Antibody variants against an Enterococcus DUF2187 protein

The binder, an antibody Fv, covered a surface of loops, strands and helices on a DUF2187 domain-containing protein from an unclassified Enterococcus. The target sequence may represent just one domain.

Target: MLREVEIGKEYVCQAIGFNHLVVGTIERVYTNTVMLKVDKYHKTEEKHLMACHFKVLVKYSEVLRESNALTKEQVVSL

Starting design: VH: EVQLVQSGAELKKPGESLKISCKASGYTFEYYKIVWVRQMPGEGLEWMGSIVPVVDYTRYSLSFEGRVTFSVDKSTTTAYLQWSSLKVSDSAIYYCARIEEPETGDDILDPWGQGTLVTVSS VL: DIVMTQSPSSLSASVGDRVTITCRASQSIGYQLNWYQQKPGKAPKVLIYAVDNLASGIPSRFSGSGSGSHFTLTISSLQPEDFATYYCQETLSGSGSTFGQGTKVEIK

Computed backbone of the complex, before any changes:
């Protein structure tokens, strides 16, 4: 769980309303959530993501890790 | 060969804590999620929740949230299930299983551990 | 939450019989349904994934069909080793999925 987030960085997140973790870039920050543009996702989430134009809300406690802190193989395994 | 080997049977009293283990071998542990499944005596399978080892992310079914804790130790490729205070109603067999994602993107539980019998009685 | 309901809860059959087990989901789950077999005292094992794909090493007498909210598992000619309990599992919820209550297949 990260205490600080940065707009423009890519993170592994559990987005509100989704069943799988997503990888995305923070575009905006709000009081209790951030808005994430999803870059990578489980294919079963695609229909849902298309409906929200690949922009999702994430609670700060659910911004888990910068994706660049993971190896390529680790990112694929999310 | 891909294997999940669970710790042995436990006989406990109500109010005691417990941590049971699920040792993975034969594959790259971080590449797959682990699920815990409960089976009460004579009953069916109950999904308890899952853990993503790469980021230590846990998801619990509503029935188990606040009742159990999942964890992993990546250095020993071991997943853990623990209770802070057991109840008689926790008496069951507990399975760990690996979530395998074939090319179709559907999650399969394969393999399963052999199960750990937990008996809680006063 | 998605509720998975199997029928029948149990059945008795003879070797050689054709056995059909049904599974209903409380909402549409598309093709996101697996079947597992569990023998007494053993861990479950996967039989079929994504409705109709046989898992590795599973005999061709096992087959699955269905879509949406209604699914079937069929054993075309029951063998002695097929007496077990069978479970369906929805995978729509991903890491939060649920099982049906099980169908026990017994020797007549």
């Amino acid at each position: 769980m990260l205490r600080e987030v940065e707009i423009g960085k890519e993170y592994v997140c559990q987005a509100i309303g989704f069943n799988h973790l997503v990888v995305g870039t923070i575009e905006r920050v709000y009081t209790n959530t951030v808005m994430l543009k999803v870059d990578k996702y489980h294919k079963t989430e695609e229909k849902h993501l298309m409906a929200c134009h690949f922009k999702v809300l994430v609670k700060y406690s659910e911004v888990l890790r910068e994706s660049n802190a993971l190896t390529k193989e680790q990112v694929v395994s999310l | 060969e891909v294997q999940l080997v669970q710790s042995g049977a436990e006989l406990k009293k109500p109010g005691e804590s417990l941590k049971i283990s699920c040792k993975a071998s034969g594959y790259t542990f971080e590449y797959y999620k682990i699920v815990w499944v409960r089976q009460m005596p004579g009953e069916g399978l109950e999904w308890m929740g899952s853990i993503v080892p790469v980021v230590d992310y846990t998801r619990y079914s509503l029935s188990f949230e606040g009742r159990v804790t999942f964890s992993v130790d990546k250095s020993t490729t071991t997943a853990y299930l623990q209770w802070s205070s057991l109840k008689v109603s926790d008496s069951a067999i507990y399975y760990c299983a690996r979530i395998e994602e074939p090319e179709t993107g559907d999650d399969i539980l394969d393999p399963w551990g052999q199960g750990t019998l937990v008996t809680v009685s006063s | 939450d998605i509720v998975m309901t199997q029928s029948p809860s149990s059945l008795s059959a003879s070797v050689g019989d054709r056995v059909t087990i049904t599974c209903r989901a409380s909402q549409s789950i598309g093709y996101q349904l697996n079947w597992y077999q569990q023998k007494p005292g053993k861990a479950p094992k996967v039989l079929i994934y994504a409705v109709d794909n046989l898992a590795s090493g599973i005999p061709s007498r096992f087959s699955g069909s269905g879509s949406g909210s209604h699914f079937t598992l069929t054993i075309s000619s029951l063998q002695p080793e097929d007496f077990a309990t069978y479970y369906c599992q929805e995978t729509l919820s991903g890491s939060g999925s649920t099982f049906g209550q099980g169908t026990k297949v017994e020797i007549k």

Numbering is sequential along each chain, and binder residues are marked VH or VL. Initially, CDR-H2 lay across target L21, L64 and R65, CDR-H1 met the target's C-terminal stretch, and CDR-H3 reached target K43. Nothing was measured in a laboratory: all structures and effects were computational predictions.

Candidate 1. VH Y31A, VH E103S and VL Y31N were combined. VH Y31 had rested against target E73 and S77, VH E103 had made a backbone hydrogen bond to target K43, and VL Y31 had no stable contact. Predicted affinity increased, and this became the running best. The new residues made little contact, but VH D106 gained a salt bridge to target K43 and VH D107 a hydrogen bond to target H42. Smaller side chains may have let the loops settle, though no mutation could be credited individually.

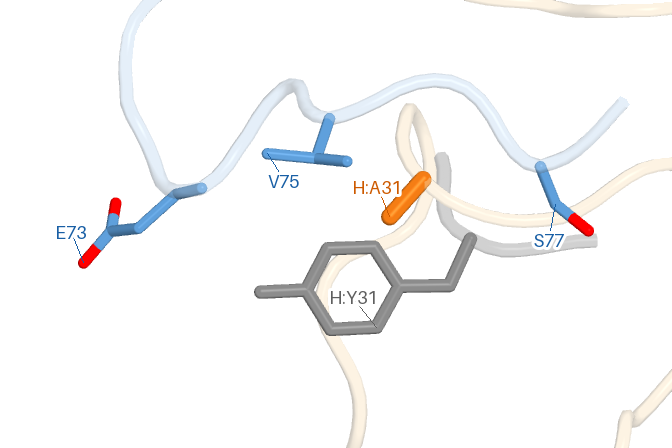
VH Y31A beside target E73, V75 and S77, with the old side chain gray, the new one orange and target residues blue. These views use one predicted model apiece and draw its polar contacts as dashes; a bond that most other predictions lack is treated as absent in the text.

Candidate 2. VH T58I and VL G96S altered two residues without persistent target contacts. The pair was predicted to be harmful and was dropped. Neither replacement reached the target, and VL L92 lost its packing against target T44, suggesting an indirect effect on loop shape.

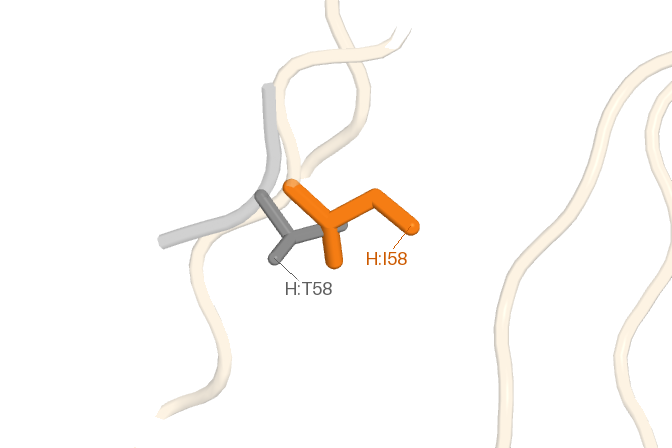
VH T58I, with no target residue near enough to draw.

Candidate 3. VH V54E was paired with VH E101D. The valine had contacted target L70 and Q74 and made a backbone hydrogen bond to target R65; the glutamate had grazed target H42 and S77. A large predicted loss followed. No reliable binding arrangement emerged. Placing a charge beside target L70 was a plausible cause, but neither mutation was tested alone.

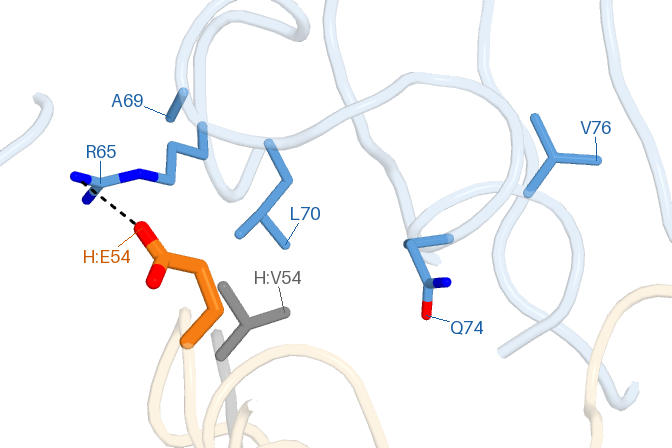
VH V54E near target R65, L70, Q74 and V76.

Candidate 4. This combined VH E30D, VH V55Q and VL L92Y. The original residues had, respectively, hydrogen-bonded to target Q74, rested on target V12 and L64, and contacted target T44. The candidate was predicted to bind far more weakly and could not be placed with confidence. Polar glutamine may have suited the hydrophobic patch poorly, although either other mutation could have contributed.

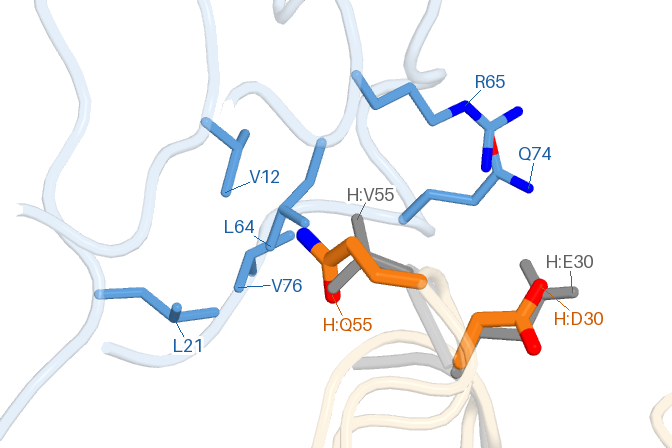
VH V55Q and E30D, overlaid on the earlier design's pose, near target V12, L64, R65 and Q74.

Candidate 5. VH R59Q and VH D107M replaced an arginine hydrogen-bonded to target Q14 and the N19 backbone, and an aspartate bonded to target H42. Predicted affinity decreased. Glutamine only brushed the arginine's partners, methionine made no lasting contact, and VH K33 lost its bond to target H20. The missing hydrogen bonds probably accounted for the decline.

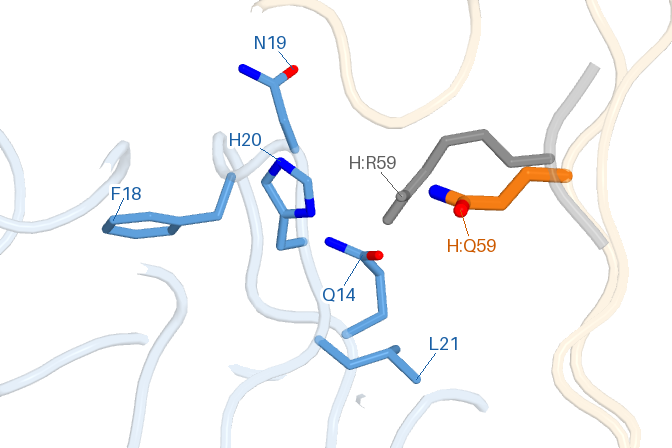
VH R59Q beside target Q14, F18 and N19.

Candidate 6. VH A31W enlarged a residue lying in light contact with target E73, V76 and S77. It was predicted to be severely harmful. The complex had no dependable modelled arrangement, perhaps because tryptophan was too bulky to fit against the target's C-terminal stretch.

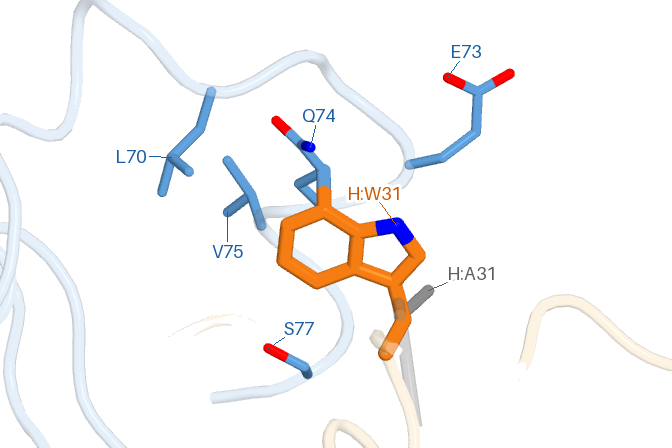
VH A31W near target E73, Q74, V75 and S77.

Candidate 7. VH D107F again replaced the aspartate bonded to target H42, this time alone. The result was a predicted loss. Phenylalanine found no stable partner, and the salt bridge from VH D106 to target K43 disappeared, although VH E101 and T104 gained bonds to target H42 and K43. Like methionine, phenylalanine apparently could not replace a polar group here.

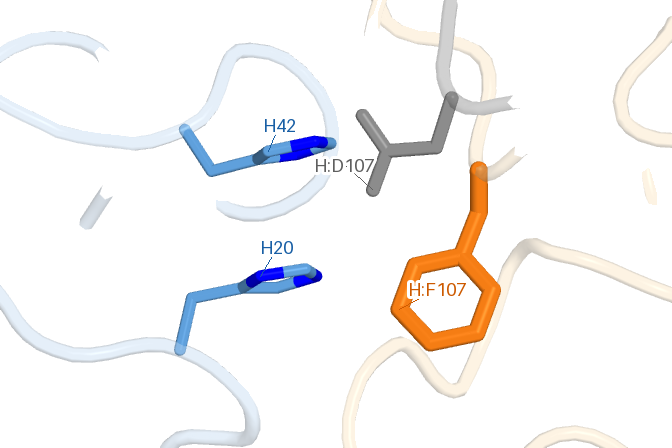
VH D107F near target H20 and H42.

Candidate 8. VH V54L lengthened the residue contacting target R65, L70 and Q74. The variant was predicted to bind more tightly and became the running best. Leucine kept the backbone bond to target R65 and the packing on L70, while VH A31 and Y32 closed onto target V76. A larger hydrophobic side chain may have seated this stretch better against CDR-H1.

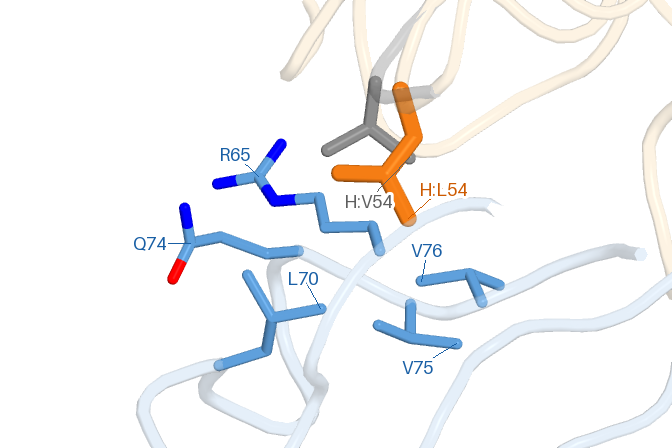
VH V54L among target R65, L70, Q74, V75 and V76.

Candidate 9. VH E101L replaced a glutamate that now lay against target S77. Predicted affinity fell. Leucine contacted target V76 and S77, but VH A31 exchanged target V76 for E73, which also bonded to VH T28. The added hydrophobic contact may have come at the expense of the CDR-H1 fit.

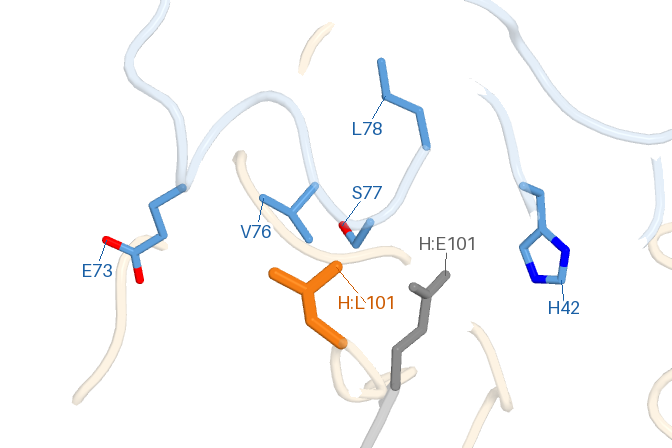
VH E101L near target H42, V76, S77 and L78.

Candidate 10. VH A31Q changed an alanine that packed against target Q74 and V76 and shared a backbone hydrogen bond with S77. The mutation was predicted to be harmful. Glutamine still reached target Q74 and S77, but it and VH Y32 lacked packing on V76, and VH L54 lost its bond to target R65. As with tryptophan, extra bulk probably hindered a close approach.

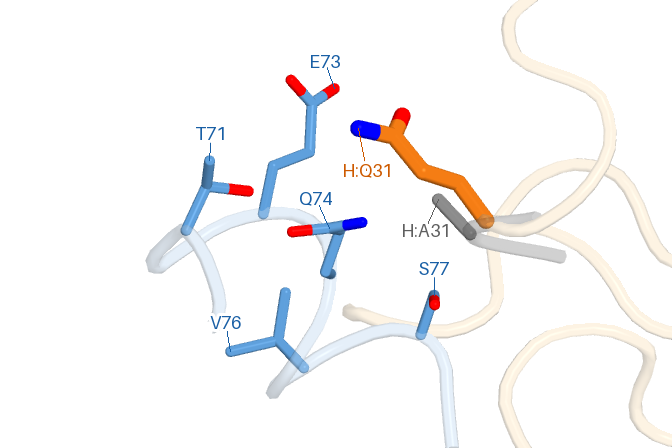
VH A31Q near target E73, Q74, V76 and S77.

Candidate 11. VH E101L returned alongside VH P102A. The glutamate had touched target S77, while the proline had no regular partner. The combination gave a predicted gain and became the running best. Leucine packed against target V76, alanine stayed out of contact, and VH I99 gained a backbone bond to target S77. Since the leucine alone was unfavorable, removing the rigid proline presumably let CDR-H3 accommodate it; VH P102A alone was untested.

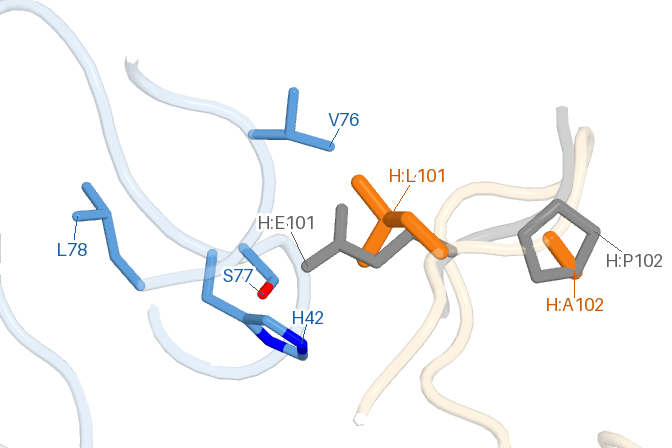
VH E101L and P102A near target H42, V76, S77 and L78.

Candidate 12. VH V55A and VH R59K shortened a valine resting on target V12, L64 and R65, and an arginine bonded to target Q14 and the F18 backbone. Predicted affinity dropped sharply. No trustworthy complex was modelled. Alanine would cover less hydrophobic surface and lysine offers fewer hydrogen-bonding options, but their effects were not separated.

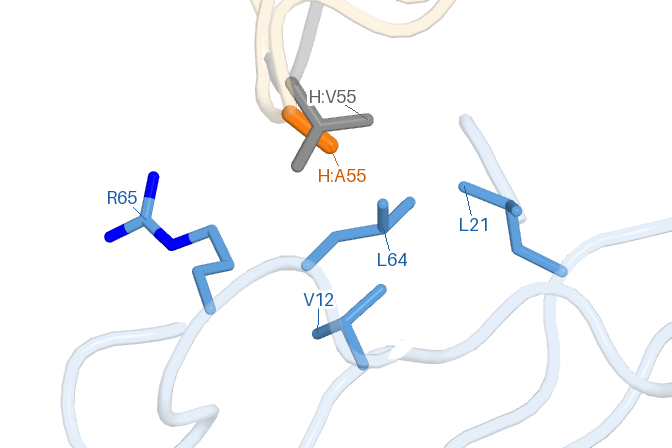
VH V55A near target V12, L21, L64 and R65.

Candidate 13. VL S93L replaced a serine that grazed target N19. This variant was predicted to bind more weakly. Leucine remained equally peripheral, while VH L54 shifted from target L70 to V75. The local contacts did not explain the loss.

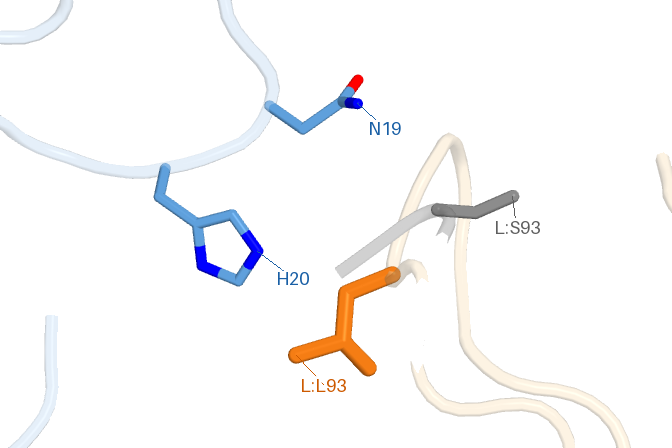
VL S93L near target N19 and H20.

Candidate 14. VL S95I changed another serine at the fringe of target N19. It was predicted to be harmless but brought no gain, so the running best stood. VH L54 added a contact with target V75, while isoleucine only skimmed target N19, probably too lightly to matter.

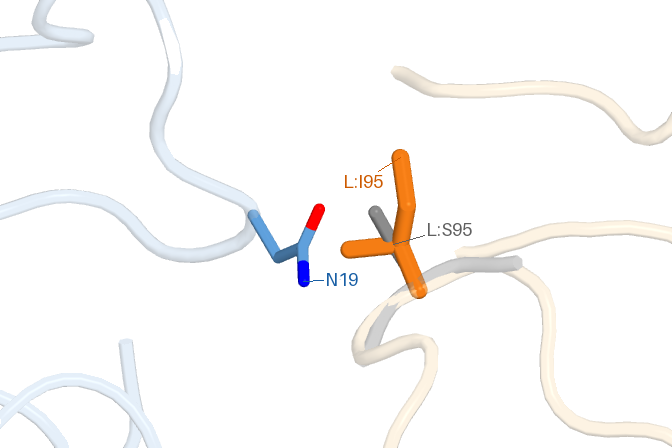
VL S95I beside target N19.

Candidate 15. VH I99V trimmed a residue with a backbone hydrogen bond to target S77. It was predicted to be helpful and became the running best. Valine kept that bond and also packed against target S77. VH K33 traded its bond to target H20 for backbone pairing with S77, VH V52 reached target L78, and VH E30 formed a salt bridge with target R65. Removing one carbon may have let the target's tail sit deeper.

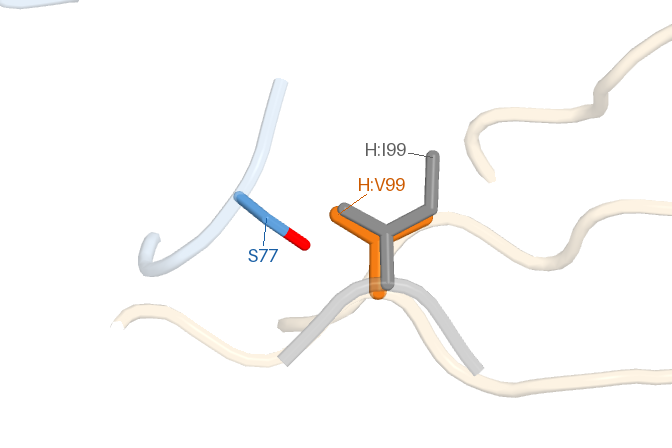
VH I99V beside target S77.

Candidate 16. VL L92S and VL G96S replaced a leucine brushing target N19 and a glycine without steady contact. The outcome was a predicted loss. Neither serine engaged the target, and although VL S93 gained a bond to target N19, the VH E30 salt bridge, VH A31 packing on target V76 and VH K33 backbone pairing were lost. VL G96S also featured in candidate 2, so glycine might support the loop's shape, but it was never changed alone.

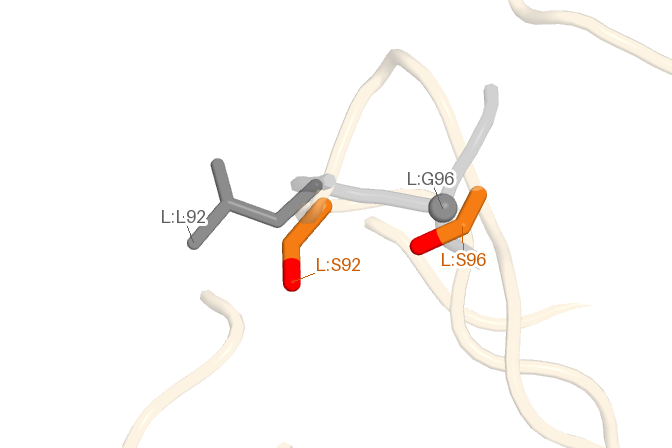
VL L92S and G96S, with no target residue within drawing range.

Candidate 15 was best overall, predicted to bind far more tightly than the starting design through a confidently modelled interface. It carried VH Y31A, V54L, I99V, E101L, P102A and E103S, plus VL Y31N.

Final design: VH: EVQLVQSGAELKKPGESLKISCKASGYTFEAYKIVWVRQMPGEGLEWMGSIVPLVDYTRYSLSFEGRVTFSVDKSTTTAYLQWSSLKVSDSAIYYCARVELASTGDDILDPWGQGTLVTVSS VL: DIVMTQSPSSLSASVGDRVTITCRASQSIGNQLNWYQQKPGKAPKVLIYAVDNLASGIPSRFSGSGSGSHFTLTISSLQPEDFATYYCQETLSGSGSTFGQGTKVEIK

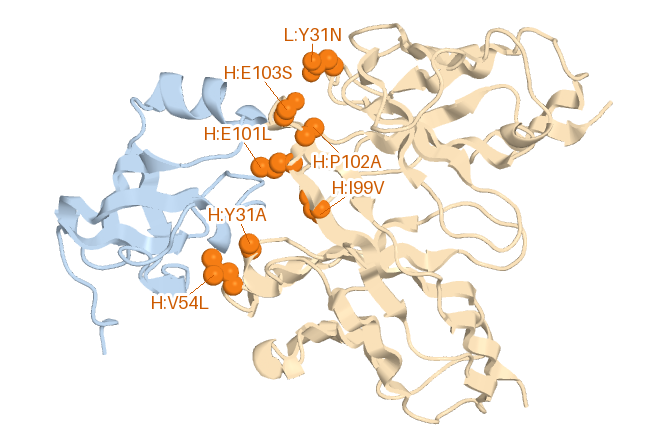
The final complex, with the target pale blue, the binder pale orange and side chains differing from the start as orange spheres.

The predictions favored a close fit around target V76, S77 and L78: alanine at VH 31 and valine at VH 99, allowing backbone hydrogen bonds, and leucine at VH 101 when accompanied by alanine at VH 102. Target V12, L21, L64 and L70 were best covered by hydrophobic CDR-H2 side chains, namely VH V52, L54, V55 and Y57. Polar partners completed the modelled interface, with VH R59 serving target Q14 and N19, and acidic VH E30, D106 and D107 meeting target R65, K43 and H42, respectively. The predictions disfavored bulk at VH 31, hydrophobic replacements at VH 107 and, less certainly because they came in combinations, charge at VH 54 and departures from VH V55 or R59. None of the CDR-L3 mutations offered a predicted gain.